Biochemist: The target is an IPT/TIG domain-containing protein from a Deltaproteobacteria bacterium.

Its sequence: MIRAGVSAMLGIASVTLASCTDDGGPRLHAATPASSVAGGMTVLTGTRLCGESGNCATAGGAVRIGLDDAVQANITMYSDTSAEIRIPTVTPVGPTSIVLTVNEKASNTLAFEILPP

The starting minibinder: MSEEELRRRVLEILDRYRRRADEAARESPDLAIREIRGIIEWFRDVYRDGSINRSHILRLLEYWVRAYRPRIDDPNHRLLYDFMRELRDLLRAA

Structure prediction before any mutation:
């Protein structure tokens, strides 16, 4: 069940109460397929991907792939519940993670794998 | 088909494949199994609040069926492929 977001806590915001409830931020459910070569594509499924307004024309969501040296993926189709992305060709092979950020709120971290060519 | 009947059949597919994915996960909890669990939860969420329409879902399912067809030698990917195809076929018929 992990509301892993609930138990994550890194940002010890002094308030700490900020995230006990729905913060209006995006949530990722899956990347489908969950693996691809660099330069390939996948579809992210989730909720509130275009932010609380749901206005995808102005939302400005950004998808980043990677743990420490994240690279930004190009979003090629973008809706409030799904985003098709192109994985940058420079993305390192191996296990990684995906985060979508919109309106300065980050999603949960989604496991993903970059396959060898 | 009525909206109520379609909903019941969608939920039945989701439940059946969730159980099959849970069984497969006990043998090999790999990324593909986490993938099917995640997308089933997504379908429940978007279906519950009506935030995506059938034509959009169908376009995604057509893409996924095509994307997974070359991967079905792997049993976990075949499970996911079967799920996607069955749901697509239901929505096409409705």
């Amino acid at each position: 069940m992990i509301r892993a977001g609930v138990s994550a806590m890194l940002g010890i915001a002094s308030v700490t109460l900020a995230s006990c409830t729905d913060d209006g931020g995006p949530r990722l459910h899956a990347a489908t397929p969950a693996s691809s070569v660099a330069g390939g594509m996948t579809v992210l499924t989730g909720t509130r991907l275009c932010g609380e307004s749901g206005n995808c024309a102005t939302a400005g969501g950004a998808v980043r792939i990677g743990l420490d040296d994240a690279v930004q993926a190009n979003i090629t189709m973008y809706s409030d519940t799904s985003a098709e992305i192109r994985i940058p060709t420079v993305t390192p092979v191996g296990p990684t993670s995906i985060v979508l950020t919109v309106n300065e709120k980050a999603s949960n971290t989604l496991a993903f794998e970059i396959l060898p060519p | 088909m009525s909206e109520e009947e379609l909903r019941r059949r969608v939920l039945e597919i989701l439940d059946r494949y969730r159980r099959r994915a849970d069984e497969a996960a006990r043998e090999s909890p790999d990324l593909a199994i986490r993938e099917i669990r995640g997308i089933i939860e997504w379908f429940r969420d978007v279906y519950r609040d009506g935030s995506i329409n059938r034509s959009h879902i169908l376009r995604l399912l057509e893409y996924w069926v095509r994307a997974y067809r070359p991967r079905i030698d792997d049993p976990n990917h075949r499970l996911l492929y079967d799920f996607m195809r069955e749901l697509r076929d239901l929505l096409r018929a409705a």

All structures and binding outcomes here are predicted, not measured.

With phenylalanine in place of the binder's Tyr63, is it a weaker or stronger partner?

Structural biologist: Stronger, the prediction suggests. On helix 3, tyrosine touches only the target's Val43, whereas phenylalanine also reaches Pro33, Met41 and Thr42. Shedding the hydroxyl probably suits this largely nonpolar patch. The mutation is kept.

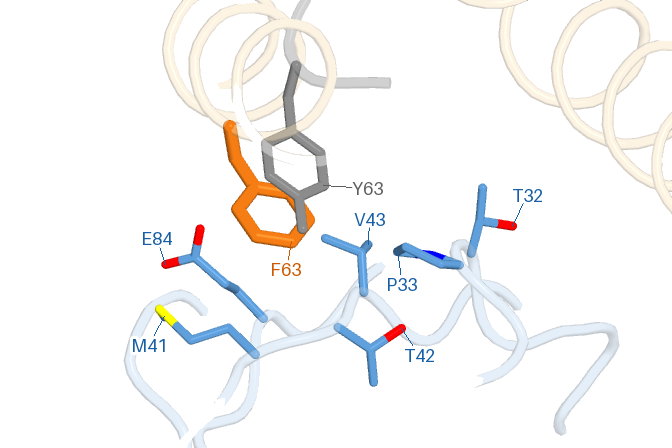
Phenylalanine (orange) in place of Tyr63 (gray), with target residues in blue, including Pro33, Met41 and Val43. In every panel, a dashed line is a polar contact in that particular model; the discussion ignores those that don't recur across predictions.

Biochemist: Do tyrosines in place of Arg59 and Phe63, with histidine in place of Arg71, reduce affinity?

Structural biologist: Yes, predicted affinity falls sharply. The binder shifts, losing Arg59's salt bridge to target Glu84, Arg71's hold on target Pro33 and Ser35, and nearly all of Phe63's packing. Any of the three could be responsible.

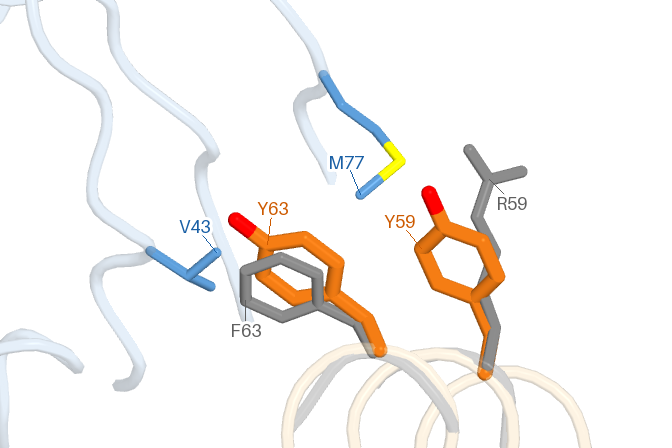
Tyrosines in place of Phe63 and Arg59 near target Val43 and Met77, with the old binder overlaid on the new pose.

Biochemist: Does tryptophan in place of Phe63 beat the best design so far?

Structural biologist: No, it is predicted to bind far more poorly. No reliable binding arrangement emerges, perhaps because the double ring is too bulky for the patch around target Val43.

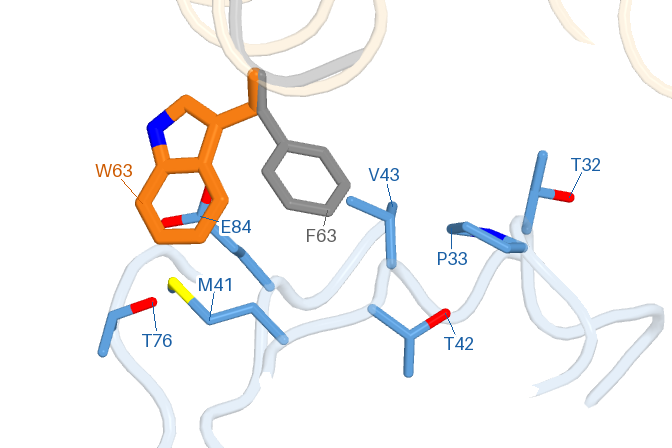
Tryptophan in place of Phe63, overlaid on the earlier pose near target Pro33, Met41 and Val43.

Biochemist: How do you rate asparagine in place of Glu35, tyrosine in place of Leu60 and alanine in place of Arg71?

Structural biologist: Strongly negative for predicted affinity. The variant cannot be placed with confidence. Glu35 and Arg71 normally hydrogen-bond to the target's backbone, and Leu60 rests against target Val43 and Met77, so several supports may fail together.

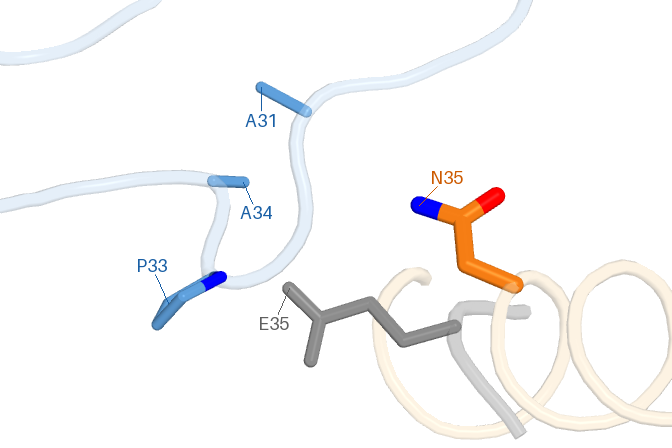
Asparagine in place of Glu35, overlaid on the earlier pose near target Ala31, Pro33 and Ala34.

Biochemist: Is the binder weaker or stronger with tyrosine in place of Phe63, proline in place of Ala67 and isoleucine in place of Tyr68?

Structural biologist: Much weaker, as modelled. It moves, and all three positions lose touch with the target, including its Pro33. Proline may distort helix 3, though this round doesn't isolate it.

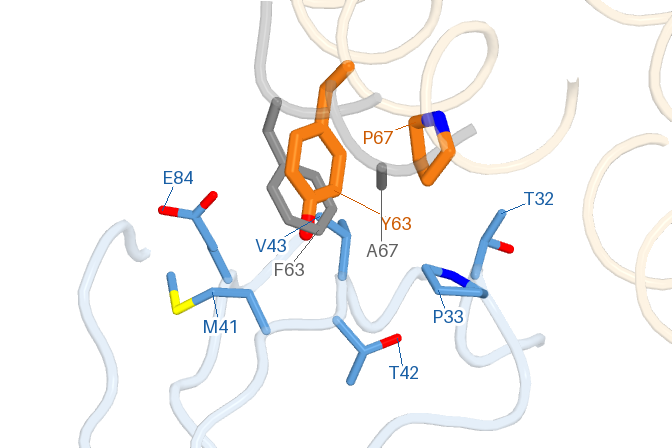
Tyrosine in place of Phe63 and proline in place of Ala67, near target Pro33 and Val43.

Biochemist: Does isoleucine in place of Arg71 reduce affinity?

Structural biologist: Yes, computed affinity decreases. Arginine lies against target Pro33 and hydrogen-bonds to the backbone of Ser35. The shorter, nonpolar isoleucine does neither, and the binder's Glu35 and Ala67 lose contacts too.

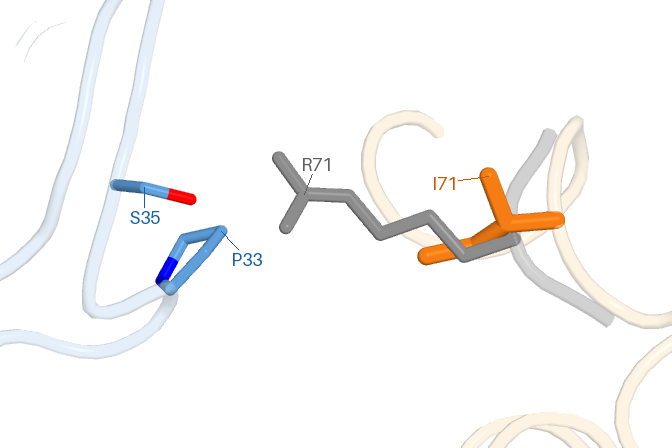
Isoleucine in place of Arg71, near target Pro33 and Ser35.

Biochemist: Does leucine in place of Phe63 make a better binder?

Structural biologist: No, a poorer one is predicted. Leucine keeps target Met41 and Val43 and reaches Glu84, but gives up Pro33 and Thr42. A flat ring of phenylalanine's size seems to cover this patch better.

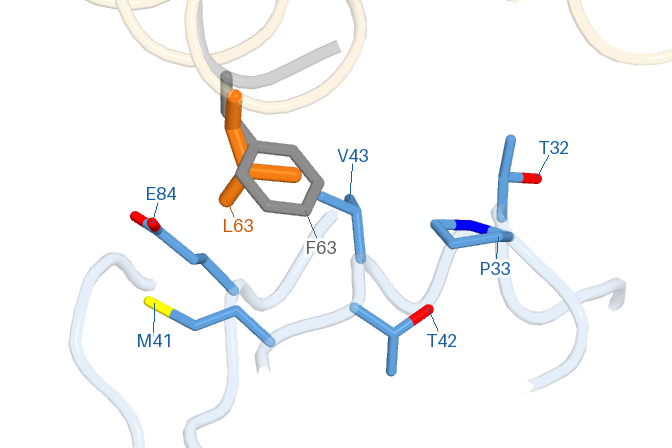
Leucine in place of Phe63, near target Pro33, Met41, Val43 and Glu84.

Biochemist: Is serine in place of Val46 positive, negative or null for affinity?

Structural biologist: Strongly negative, by prediction. This helix 2 valine sits against target Thr81, and with serine there is no dependable pose. A small polar group probably cannot replace that nonpolar contact.

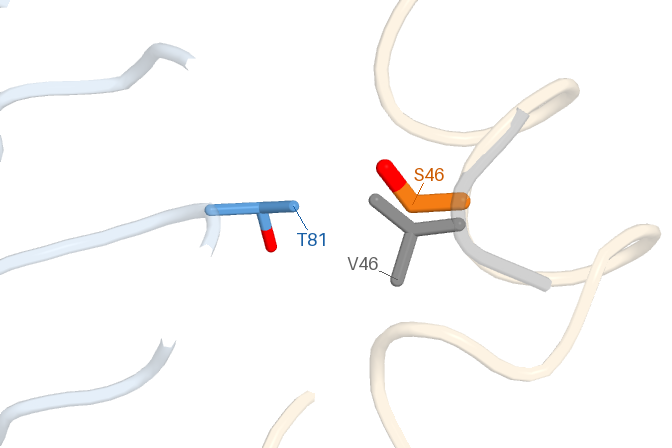
Serine in place of Val46, overlaid on the earlier pose near target Thr81.

Biochemist: Does phenylalanine in place of Trp64 give a weaker or stronger partner?

Structural biologist: Much stronger, the prediction says. The smaller ring still meets target Thr32 and Val43, though tryptophan's hydrogen bond to the Thr32 backbone is gone. Binder Glu35 now bonds to that threonine, and binder Leu31 reaches target Ala111 and Phe112, so less bulk may let helix 2 settle better. This becomes the best design so far.

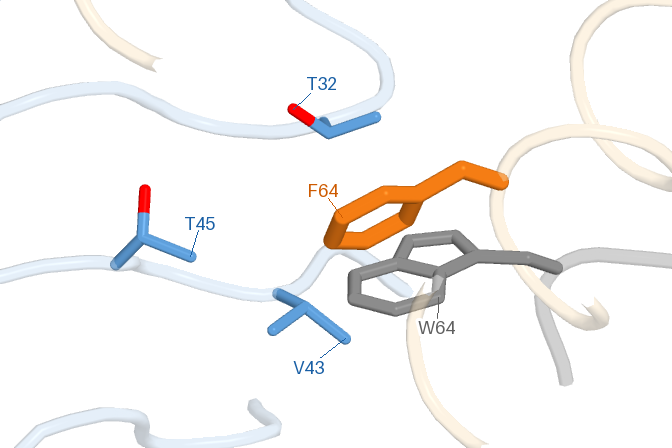
Phenylalanine in place of Trp64, near target Thr32, Val43 and Thr45.

Biochemist: Does isoleucine in place of Arg59 lower affinity?

Structural biologist: Yes, expected affinity drops steeply, leaving no trustworthy pose. Arg59 doesn't consistently touch the target in the best design so far, so contacts don't explain this.

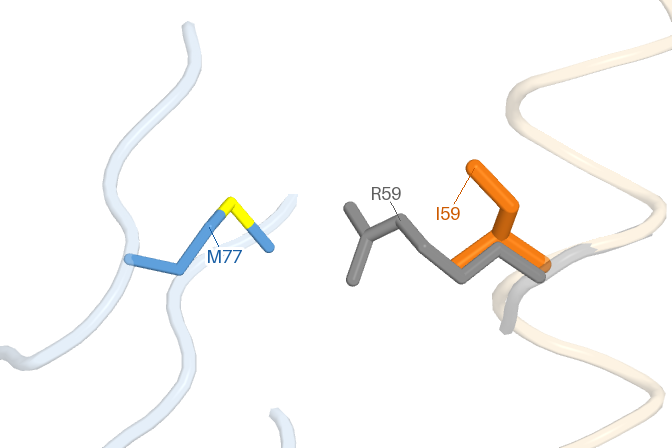
Isoleucine in place of Arg59, overlaid on the earlier pose near target Met77.

Biochemist: Is phenylalanine in place of Arg59 an improvement on the best design so far?

Structural biologist: No, predicted binding is far poorer, and the placement is again uncertain. Arginine's charge or polarity may matter in a way the contacts don't show.

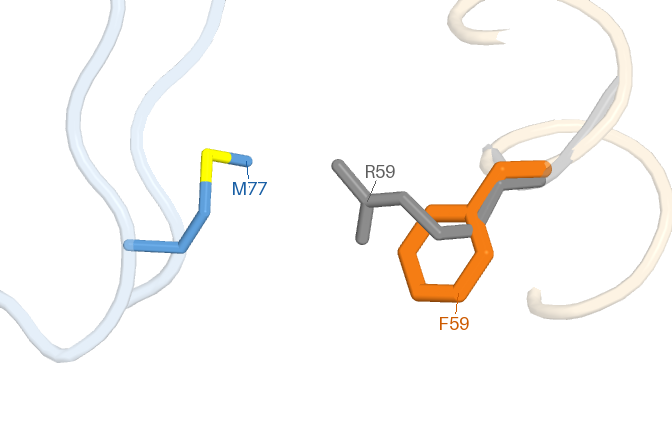
Phenylalanine in place of Arg59, overlaid on the earlier pose near target Met77.

Biochemist: Rate serine in place of Glu35, alanine in place of Arg59 and phenylalanine in place of Tyr68.

Structural biologist: Strongly negative for computed affinity. Serine still hydrogen-bonds to target Thr32 and adds the Ala31 backbone, but binder positions 35 and 68 both lose their bonds to the backbone of target Ala34. Packing around target Pro33 also thins. Removing Arg59 may contribute too.

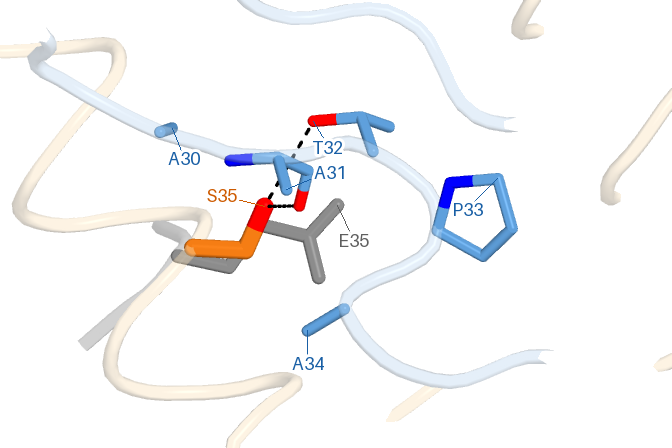
Serine in place of Glu35, near target Ala31, Thr32 and Ala34.

Biochemist: Weaker or stronger with asparagine in place of Phe63?

Structural biologist: Far weaker in the prediction, with no convincing bound arrangement. A small polar amide is presumably a poor substitute for a ring covering target Pro33 and Val43.

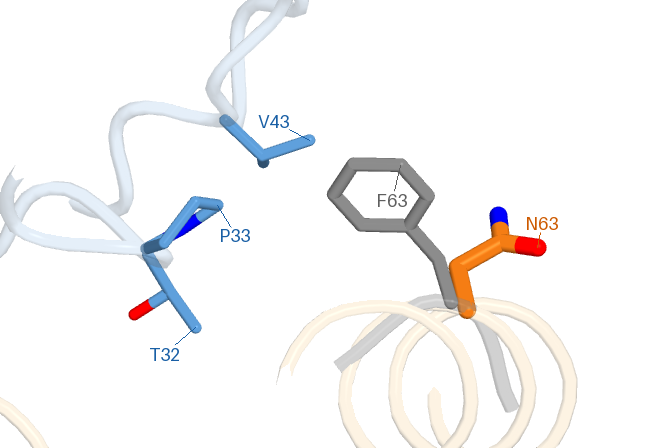
Asparagine in place of Phe63, overlaid on the earlier pose near target Thr32, Pro33 and Val43.

Biochemist: Do asparagine in place of Pro29, isoleucine in place of Val46 and phenylalanine in place of Met84 reduce the binder's affinity?

Structural biologist: No, predicted affinity increases. Isoleucine retains the contact with target Thr81, and phenylalanine on helix 4 rests against target Thr32, which methionine only grazes. The loop asparagine has no lasting target contact. Fuller nonpolar packing may help, but no single mutation can take the credit. All three carry forward.

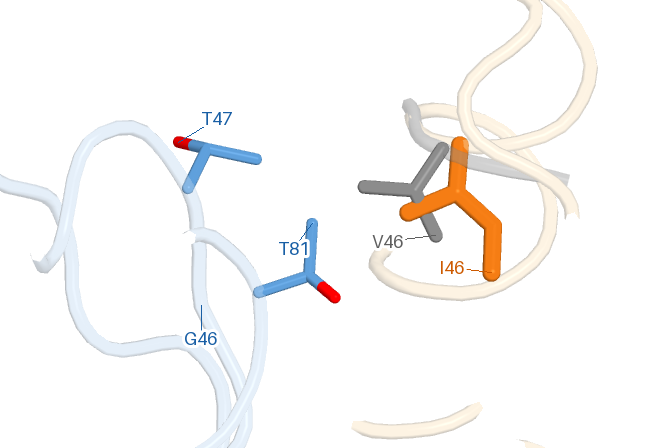
Isoleucine in place of Val46, near target Gly46, Thr47 and Thr81.

Biochemist: Is the binder better with threonine in place of Ile39, isoleucine in place of Phe63 and arginine in place of Ala67?

Structural biologist: No, it is predicted to be on par with the best design so far. Position 39 loosens its contact with target Ala30 and leaves Thr45, while position 63 disengages. Arginine keeps target Pro33 and adds a salt bridge to target Glu84, possibly offsetting those losses. None is kept.

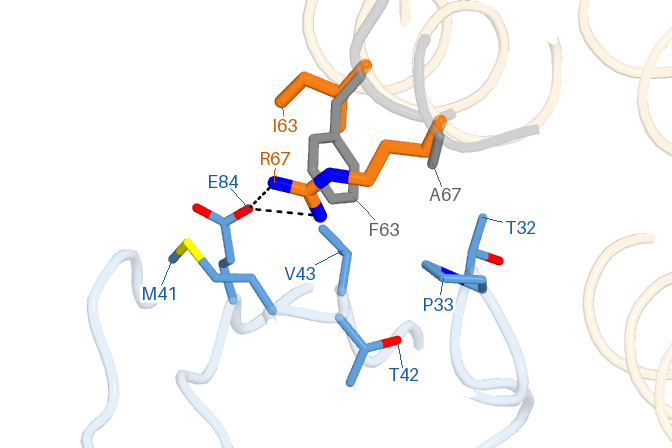
Arginine in place of Ala67 and isoleucine in place of Phe63, near target Pro33, Val43 and Glu84.

Biochemist: How does lysine in place of Arg54 rate?

Structural biologist: Most likely null for modelled affinity. Both are positively charged, and neither engages the target from this helix 3 position. Arginine stays.

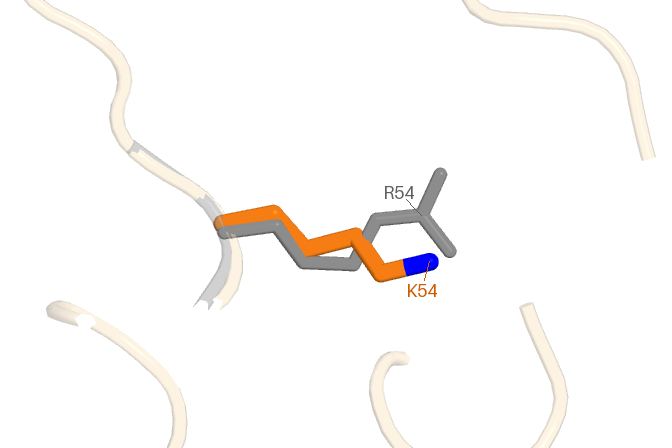
Lysine in place of Arg54, with no target residue close enough to draw.

Biochemist: Is the binder a weaker or stronger partner with asparagine in place of Asp45, glutamate in place of Tyr68 and serine in place of Phe84?

Structural biologist: Much weaker, by prediction, with no credible placement. Beforehand, Asp45 hydrogen-bonds to target His29, both rings rest on target Thr32, and Tyr68 also meets target Pro33 and the Ala34 backbone. Losing two rings there is plausibly costly, but the three effects can't be separated.

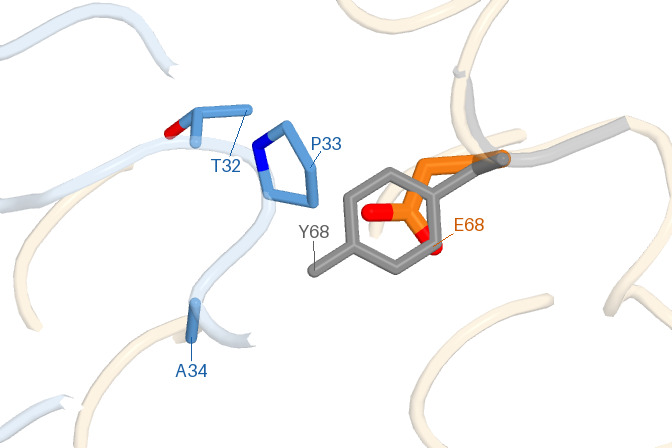
Glutamate in place of Tyr68, overlaid on the earlier pose near target Thr32, Pro33 and Ala34.

Biochemist: Does glutamate in place of Asp82 reduce affinity?

Structural biologist: No, predicted affinity seems steady. The swap preserves a negative charge on helix 4, and neither residue holds a target contact. Aspartate stays.

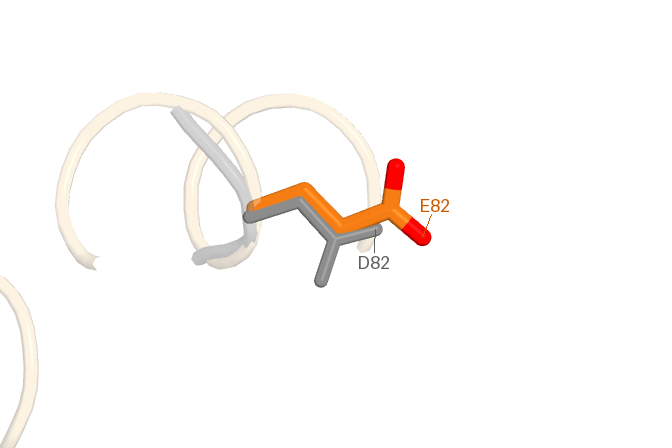
Glutamate in place of Asp82, with no target residue close enough to draw.

Biochemist: Which design comes out best overall?

Structural biologist: The one with phenylalanines in place of Tyr63, Trp64 and Met84, asparagine in place of Pro29 and isoleucine in place of Val46. It is predicted to bind far better than the start, with a confidently modelled interface.

Its sequence: MSEEELRRRVLEILDRYRRRADEAARESNDLAIREIRGIIEWFRDIYRDGSINRSHILRLLEFFVRAYRPRIDDPNHRLLYDFFRELRDLLRAA

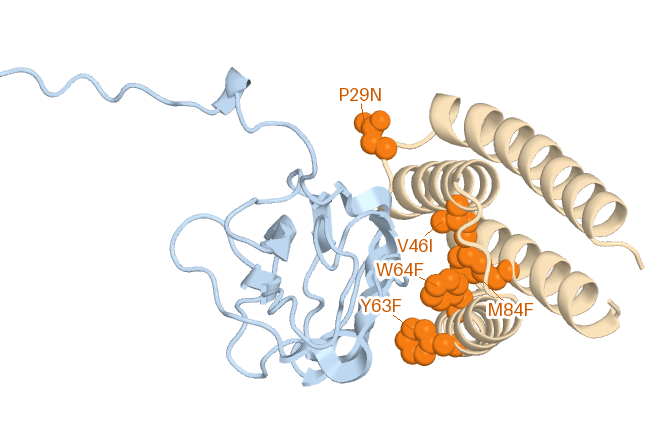
The final complex, with the target pale blue, the binder pale orange and the side chains that differ from the start as orange spheres.

Biochemist: What does this target want from a binder?

Structural biologist: The predictions favor nonpolar cover over target Thr32, Pro33, Met41 and Val43, best supplied by phenylalanines at binder positions 63 and 64, perhaps helped by another at 84. They also favor valine or isoleucine at binder position 46, against target Thr81.

Hydrogen bonds surround that patch. Binder Glu35, Tyr68 and Arg71 reach the target's backbone at Ala34 and Ser35, and binder Asp45 meets target His29. Binder Trp42 and His56 add further bonds, though neither is varied.

The predictions argue against tryptophan at binder position 63 or 64, and against tyrosine, leucine or asparagine at 63, serine at 46 and isoleucine at 71. They also disfavor nonpolar replacements for the binder's Arg59, even though it makes no lasting contact in the final complex.